# Minibinder mutations against a Streptomycetaceae Knr4/Smi1-like protein

The binder covered a surface made mostly of loops, where acidic side chains lay among exposed backbone groups and small hydrophobic patches. This surface belonged to the target, a Knr4/Smi1-like domain-containing protein from Streptomycetaceae. The 64-residue minibinder met it with two helices and a short tail.

Target sequence: MNREAENVRQAWARVTEWLDRNAPRNAASLCAPARPKEISDAEESLGVSFPQELWTWLLTNDGVRMADGHFAEPDSHFLPPGWHLLSVDQIVKVYRTRSGYEVMEPSLDPDPATLAWHPDWIPFAVETDWLYGRFLDTATGEVGGWSDGDLNRFGVHDSLAAYFHYLADEMREYGKVEDGRLRW

Starting binder: MTDEEAKEAFMLFFHNIFRAIRLLRYVIVKRLGPNNREANAAHERLRQGAIDAYKDLKRRLFFP

A model of the two together, with the target as the first chain:
């Protein structure tokens, strides 16, 4: 419990410290911490419980800056290959959108790889049009992903902390900076 | 039809297209395995075409 929160806090700090040092325009895209009530209201509205890792992260930064209700600011797209992290508000929007597809057009096969969405999946990163993204699977603690027109992936990372450690490693190994911005 | 109704219809239409393409991927993998080059290429061409059309038409119809 305390180890899980500390691990994700450290993993995220590796990302933000790299951004602060190397890519300050991207660092400036990080939003202030979510308020606890915003997170609990989101849980209530969706009927799910967010994992401790997700709470810990959102209480540090509430996703990235949005240009409007749909599009993130250009400097917010610092995940490879140009995805962005979600705020609490965006998590609710993405979840409802994808959950709605499953209710209206249920999958023909119970194999989770074919589902539009599952109630236990909480999205946290997307590309601009939400055709691709990553979700935290509350049943396993693992990170999975969707890719519209392709099968869902599971266990892509062991946890949210593992995803952030992976991101920090990728930034260090392959991140290039141009005009204060991370380029992949 | 309102702008919001049009957006919802558009999004649902393409969701159904992507669902069908995902099910095609599932059938390909089950019948031919995950490594059939020609089947995978055909699926990927179809998927990428749908993605390109979706992004282009979304912009033209709703974000001029």
């Amino acid at each position: 419990m305390n180890r899980e929160a500390e691990n994700v806090r450290q993993a995220w700090a590796r990302v933000t410290e790299w951004l602060d040092r190397n890519a300050p325009r991207n660092a400036a895209s990080l939003c202030a911490p979510a308020r606890p009530k915003e997170i609990s209201d989101a849980e209530e509205s969706l009927g799910v419980s967010f994992p401790q890792e997700l709470w810990t992260w959102l209480l540090t930064n509430d996703g990235v800056r949005m240009a409007d209700g749909h599009f993130a600011e250009p400097d917010s797209h610092f995940l490879p290959p140009g995805w962005h992290l979600l705020s609490v508000d965006q998590i609710v929007k993405v979840y409802r959108t994808r959950s709605g597809y499953e209710v209206m057009e249920p999958s023909l096969d119970p194999d989770p790889a074919t589902l539009a969405w599952h109630p236990d999946w909480i999205p946290f990163a997307v590309e601009t049009d939400w055709l691709y993204g990553r979700f935290l699977d509350t049943a396993t603690g693992e990170v999975g992903g969707w890719s519209d027109g392709d099968l869902n992936r599971f266990g892509v990372h062991d946890s949210l902390a593992a995803y952030f450690h992976y991101l920090a490693d990728e930034m260090r190994e392959y991140g290039k900076v141009e005009d204060g911005r991370l380029r992949w | 039809m309102t702008d919001e109704e049009a957006k919802e219809a558009f999004m649902l239409f393409f969701h159904n297209i992507f669902r069908a393409i995902r099910l095609l991927r599932y059938v390909i993998v089950k019948r031919l395995g995950p490594n059939n080059r020609e089947a995978n290429a055909a699926h990927e061409r179809l998927r990428q075409g749908a993605i390109d059309a979706y992004k282009d038409l979304k912009r033209r119809l709703f974000f001029p």

Nothing was measured in an assay; all structures and effects on binding were computed predictions. A script chose the mutations and applied them to the current lead, meaning the best design up to that point.

## 1. L23I

As a result of L23I, predicted affinity was neither gained nor lost. Binder Leu23, in helix 1, had rested against target Thr114, whereas isoleucine found no consistent partner. Binder Asn16 also lost contact with target Glu105, while binder Arg19 gained a hydrogen bond to that residue's backbone. The leucine contact was perhaps minor, or its loss was offset. The starting design remained the lead.

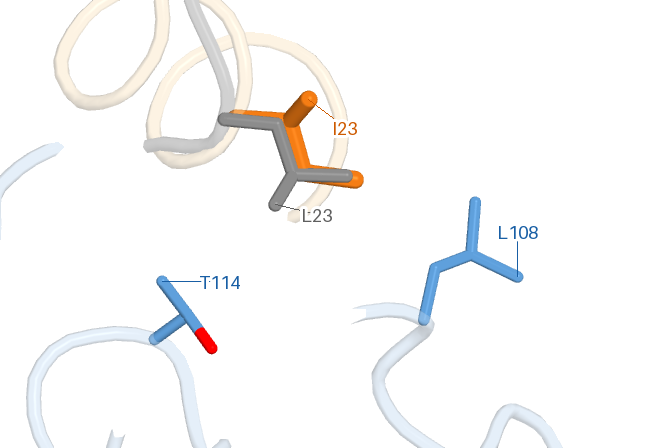
L23I beside target Leu108 and Thr114, with the old side chain in gray, the new one in orange and target residues in blue. Here and below, any dashes link polar atoms that lie close in one sampled model; the description keeps to bonds found in a majority of the models.

## 2. K55R

With K55R introduced, the binder's modelled affinity rose. In helix 2, Lys55 had formed a salt bridge with target Glu127 and only leaned on Asp129. Arginine bridged both acids and lay against target Leu131, while binder Ile51 gained contact with target Tyr132. The broad guanidinium group probably spanned two carboxylates better than lysine's single amine could. K55R was carried forward.

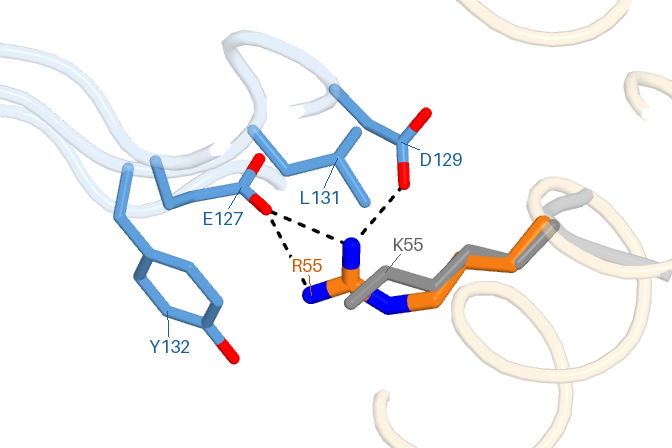
K55R with target Glu127, Asp129, Leu131 and Tyr132.

## 3. H15Y

For H15Y, predicted binding stayed put. Binder His15, in helix 1, had sat against target Tyr101 and Glu105. Tyrosine kept both partners, reached Ala116 and hydrogen-bonded to the Glu105 backbone, although binder Asn16 lost its contact with Glu105. The larger ring's extra contacts brought no evident net benefit, and histidine was retained.

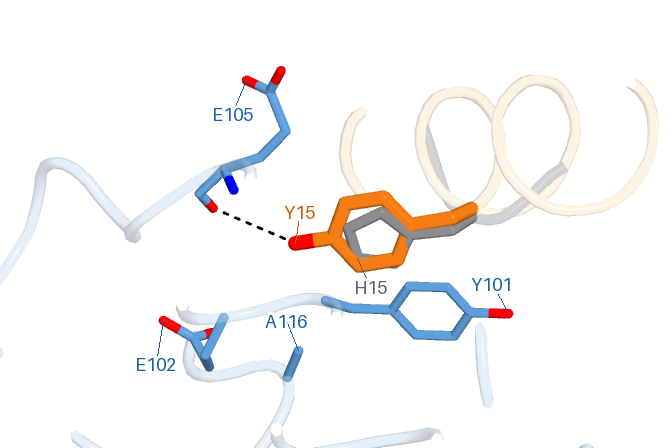
H15Y with target Tyr101, Glu102, Glu105 and Ala116.

## 4. M11E, I21L and R25K

Following M11E, I21L and R25K, all in helix 1, the binder was predicted to bind more strongly. Position 11 only grazed target Tyr101 before and after, and Leu21 covered target Gly149 as isoleucine had. Lys25 preserved arginine's salt bridge to target Asp150 and its contact with Leu151.

Elsewhere, binder Glu44 came near the like-charged Asp150, and binder Asn16 drew away from target Glu105. These contacts did not explain the gain, and no single mutation could be credited. All three entered the current lead.

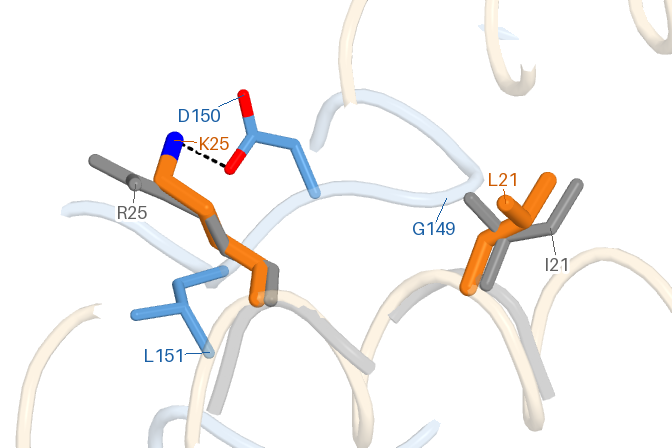
R25K and I21L with target Gly149, Asp150 and Leu151.

## 5. K25V

When K25V was introduced into the current lead, computed binding was left essentially unchanged. Valine gave up the salt bridge to target Asp150 but still touched that residue and Leu151. Binder Leu23 also came off target Thr114. A positive charge at this helix 1 position therefore seemed dispensable, though the lead kept Lys25.

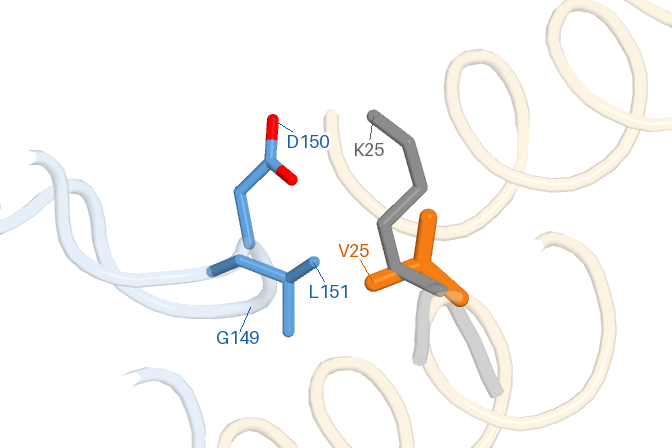
K25V with target Gly149, Asp150 and Leu151.

## 6. R19M, R22S and K58Y

The affinity of the variant carrying R19M, R22S and K58Y was estimated to be far lower than that of the current lead. In helix 1, Arg19 had hydrogen-bonded to the backbone of target Pro106. Arg22 had done the same with target Thr114 while lying across Gly149, Asp150 and Leu151. In helix 2, Lys58 had paired with target Asp129.

The variant could not be placed reliably on the target, so its new contacts were unknown. Removing three positive charges opposite an acidic surface was a plausible cause, but their shares could not be separated. The variant was discarded.

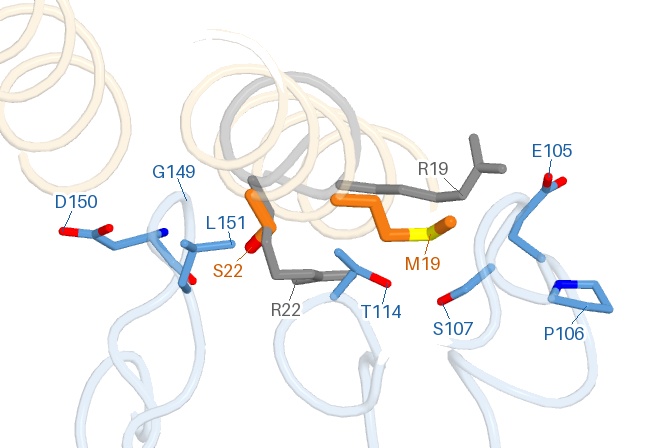
R22S and R19M, with the variant laid onto the earlier design's pose, beside target Glu105, Pro106, Ser107, Thr114, Gly149, Asp150 and Leu151.

## 7. F18S

F18S resulted in neither a gain nor a loss of predicted affinity. The ring of binder Phe18, in helix 1, had covered target Leu131, Asp148 and Gly149. Serine stayed against Asp148 and hydrogen-bonded to the Gly149 backbone, while binder Phe14 picked up contacts with Leu131 and Asp148.

That neighboring ring may have compensated, even though binder Arg55 left Leu131 and binder Arg59 lost a salt bridge to target Asp129. Phe18 was retained.

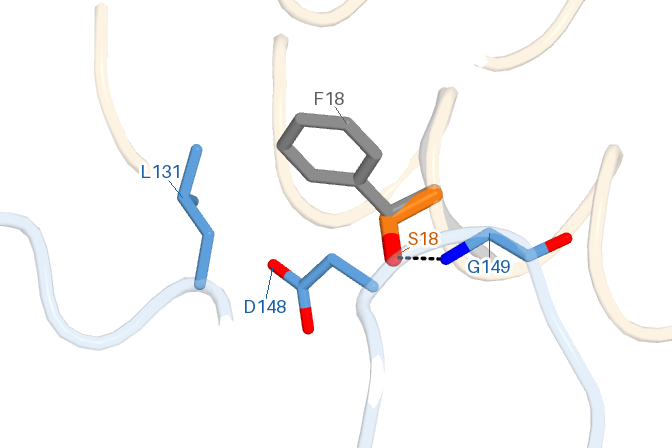
F18S with target Leu131, Asp148 and Gly149.

## 8. K58L

With K58L introduced, modelled affinity held steady. The salt bridge from this helix 2 position to target Asp129 gave way to a glancing contact. Binder Tyr54 also lost touch with Asp129, as did binder Phe63 with target His70. Lysine may have been redundant because binder Arg55 and Arg59 engaged the same acid. The mutation was not adopted.

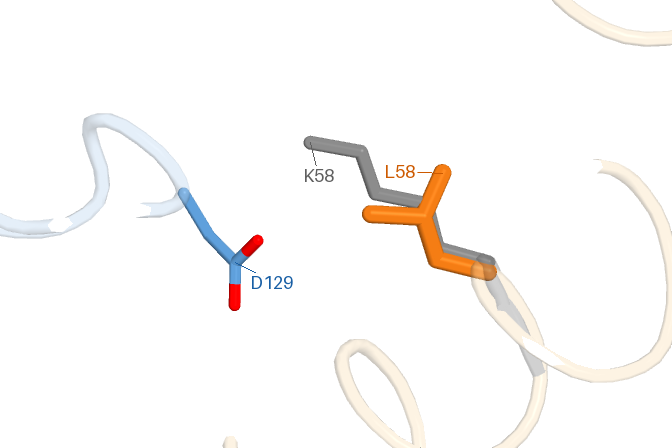
K58L with target Asp129.

## 9. R19A, R22E and F63I

For R19A, R22E and F63I together, predicted binding went down sharply. Binder Ala19 lost the hydrogen bond to target Pro106 and scarcely reached Glu105. Binder Glu22 still bonded to the target's Gly149 backbone, but lost Thr114 and Leu151 and put a negative charge near Asp148. In the tail, Ile63 did not keep phenylalanine's contacts with target His70 and Phe71.

Binder Leu23 and Arg59 also lost their hold on Thr114 and Asp129, respectively. Missing hydrogen bonds, charge repulsion and reduced packing could all have contributed. The current lead was unchanged.

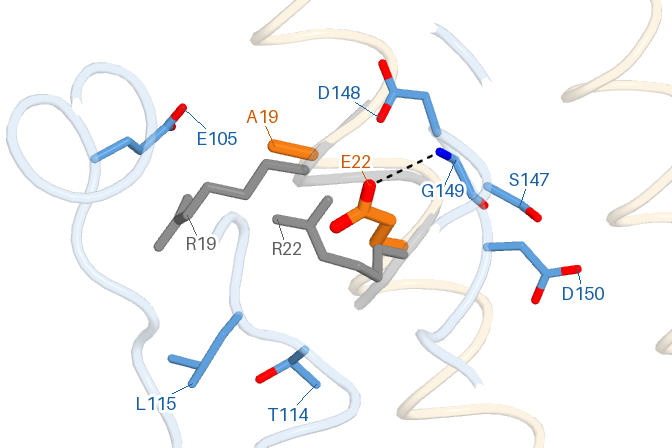
R22E and R19A with target Glu105, Thr114, Leu115 and Ser147 through Asp150.

## 10. N16R

Following N16R, the binder was expected to bind the target more strongly. Asn16, in helix 1, had only brushed target Glu105, whereas arginine lay against it and formed a salt bridge. Binder Arg19 added a hydrogen bond to the Glu105 backbone, and binder Arg22 reached target Ala116. Greater length and a positive charge probably let position 16 engage an acid that asparagine had left largely unused. N16R joined the current lead.

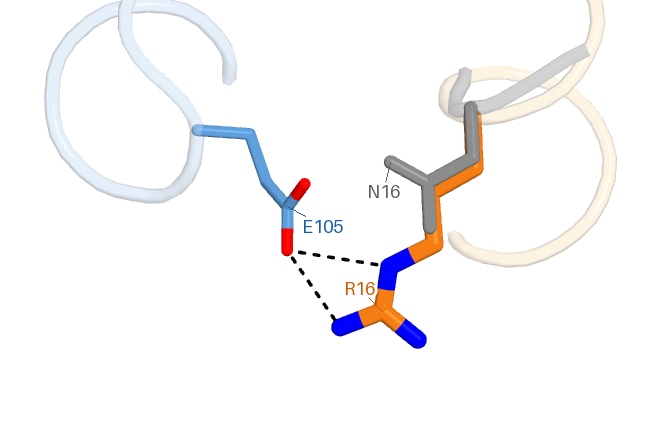
N16R with target Glu105.

## 11. H15I

When H15I was introduced into the current lead, predicted binding was essentially unaltered. Isoleucine met target Tyr101 and Glu105 as histidine had, suggesting that this position did not need a ring. New contacts from binder Arg22 to target Leu115 and from binder Arg47 to target Asp148 brought no apparent advantage. His15 stayed.

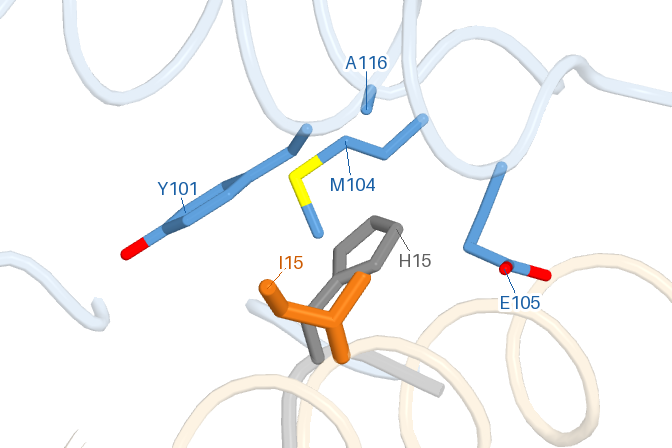
H15I with target Tyr101, Met104, Glu105 and Ala116.

## 12. L12M

The L12M variant's affinity was estimated to be close to that of the current lead. Binder Leu12, in helix 1, had made a hydrophobic contact with target Met104. The longer, more flexible methionine preserved it and extended to target Tyr101, but the added reach appeared to count for little. Leucine was kept.

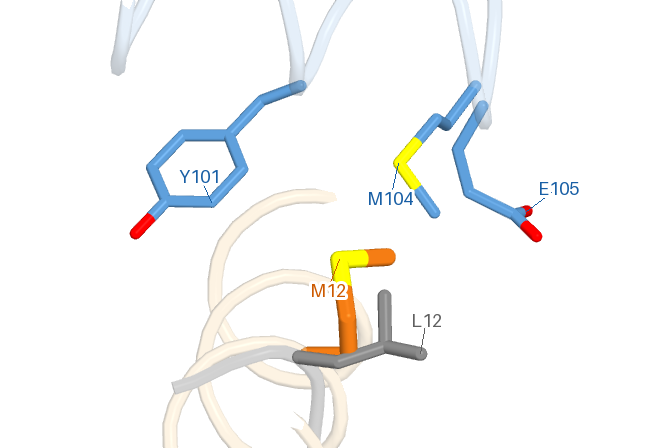
L12M with target Tyr101, Met104 and Glu105.

## 13. H15F

As a result of H15F, computed affinity was neither gained nor lost. Phenylalanine kept histidine's contacts with target Tyr101 and Glu105 and added Ala116, as tyrosine had earlier. With all three replacements behaving like histidine, binder position 15 seemed to accept varied bulky side chains without rewarding any. The lead again kept His15.

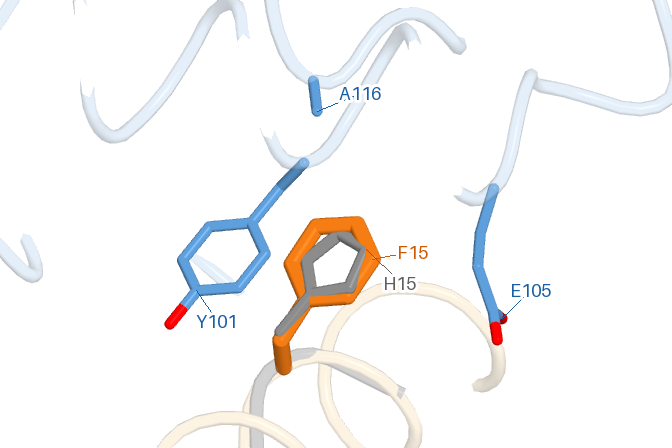
H15F with target Tyr101, Glu105 and Ala116.

## 14. L12V

With L12V introduced, predicted affinity held level. The shorter valine still reached target Met104, while at the other end of the interface binder Phe63 lost contact with target His70. Together with L12M, this suggested that a modest hydrophobic contact sufficed at position 12. The mutation was not carried forward.

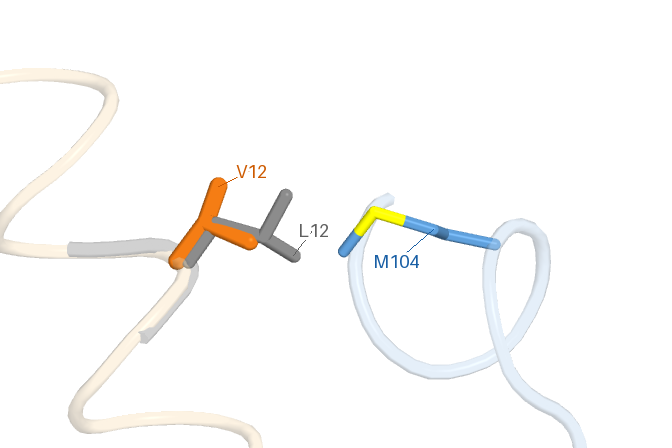
L12V with target Met104.

## 15. R16L, R19E and Y54R

For R16L, R19E and Y54R, modelled binding went down steeply, and the binder adopted a different pose. Binder Leu16 lost the salt bridge to target Glu105 and found no stable partner. Binder Glu19 lost the backbone hydrogen bonds to target Glu105 and Pro106 and ended up near the like-charged Asp150.

In helix 2, Tyr54 had covered target Asp129 and Leu131, but arginine instead bonded to the Gly149 backbone. Loss of the helix 1 anchors may have driven the shift, although no mutation was tested separately. The variant was dropped.

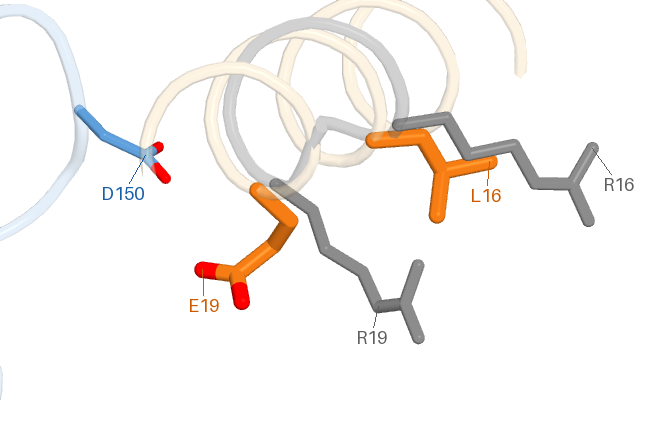
R19E and R16L near target Asp150, with the old binder laid onto the new pose.

## The final design and what the predictions favored

The best design overall was variant 10, which carried M11E, N16R, I21L, R25K and K55R. It was predicted to bind far better than the starting binder, and its interface was modelled with confidence.

Final binder: MTDEEAKEAFELFFHRIFRALRLLKYVIVKRLGPNNREANAAHERLRQGAIDAYRDLKRRLFFP

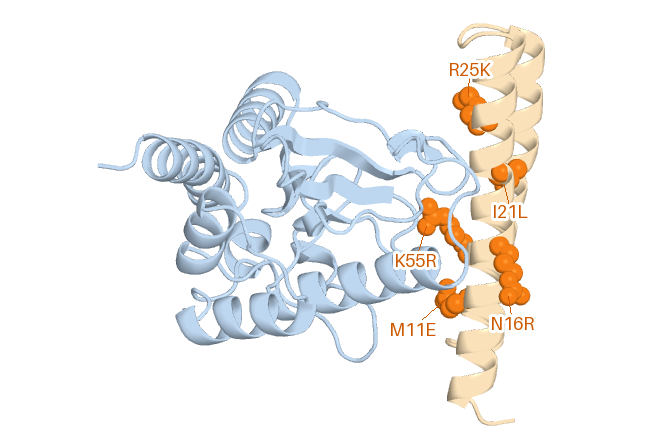
The final complex, with the target in pale blue, the binder in pale orange and side chains that differ from the start as orange spheres.

The predictions favored long, positively charged side chains facing the target's acids and exposed backbone. The clearest evidence was for binder Arg16 against target Glu105 and binder Arg55 against target Glu127 and Asp129, since each helped alone. Binder Arg19 and Arg22 appeared to anchor helix 1 through hydrogen bonds to the target's backbone, although they were only mutated in combinations. Glu11, Leu21 and Lys25 were favored as a set.

Binder Tyr26, His43, Arg47 and Ile51 supplied further hydrogen bonds and packing but were never varied, and the aromatic contacts of Tyr54 and Phe63 were never tested alone. Position 12 accepted several hydrophobic residues and position 15 several bulky ones, while positions 18, 23, 25 and 58 each tolerated a single mutation.

The predictions argued against combinations that stripped the arginines from the middle of helix 1, as every large loss removed Arg19 along with Arg16 or Arg22. They also suggested keeping acidic residues out of binder positions 19 and 22, where they ended up close to the target's own negative charges.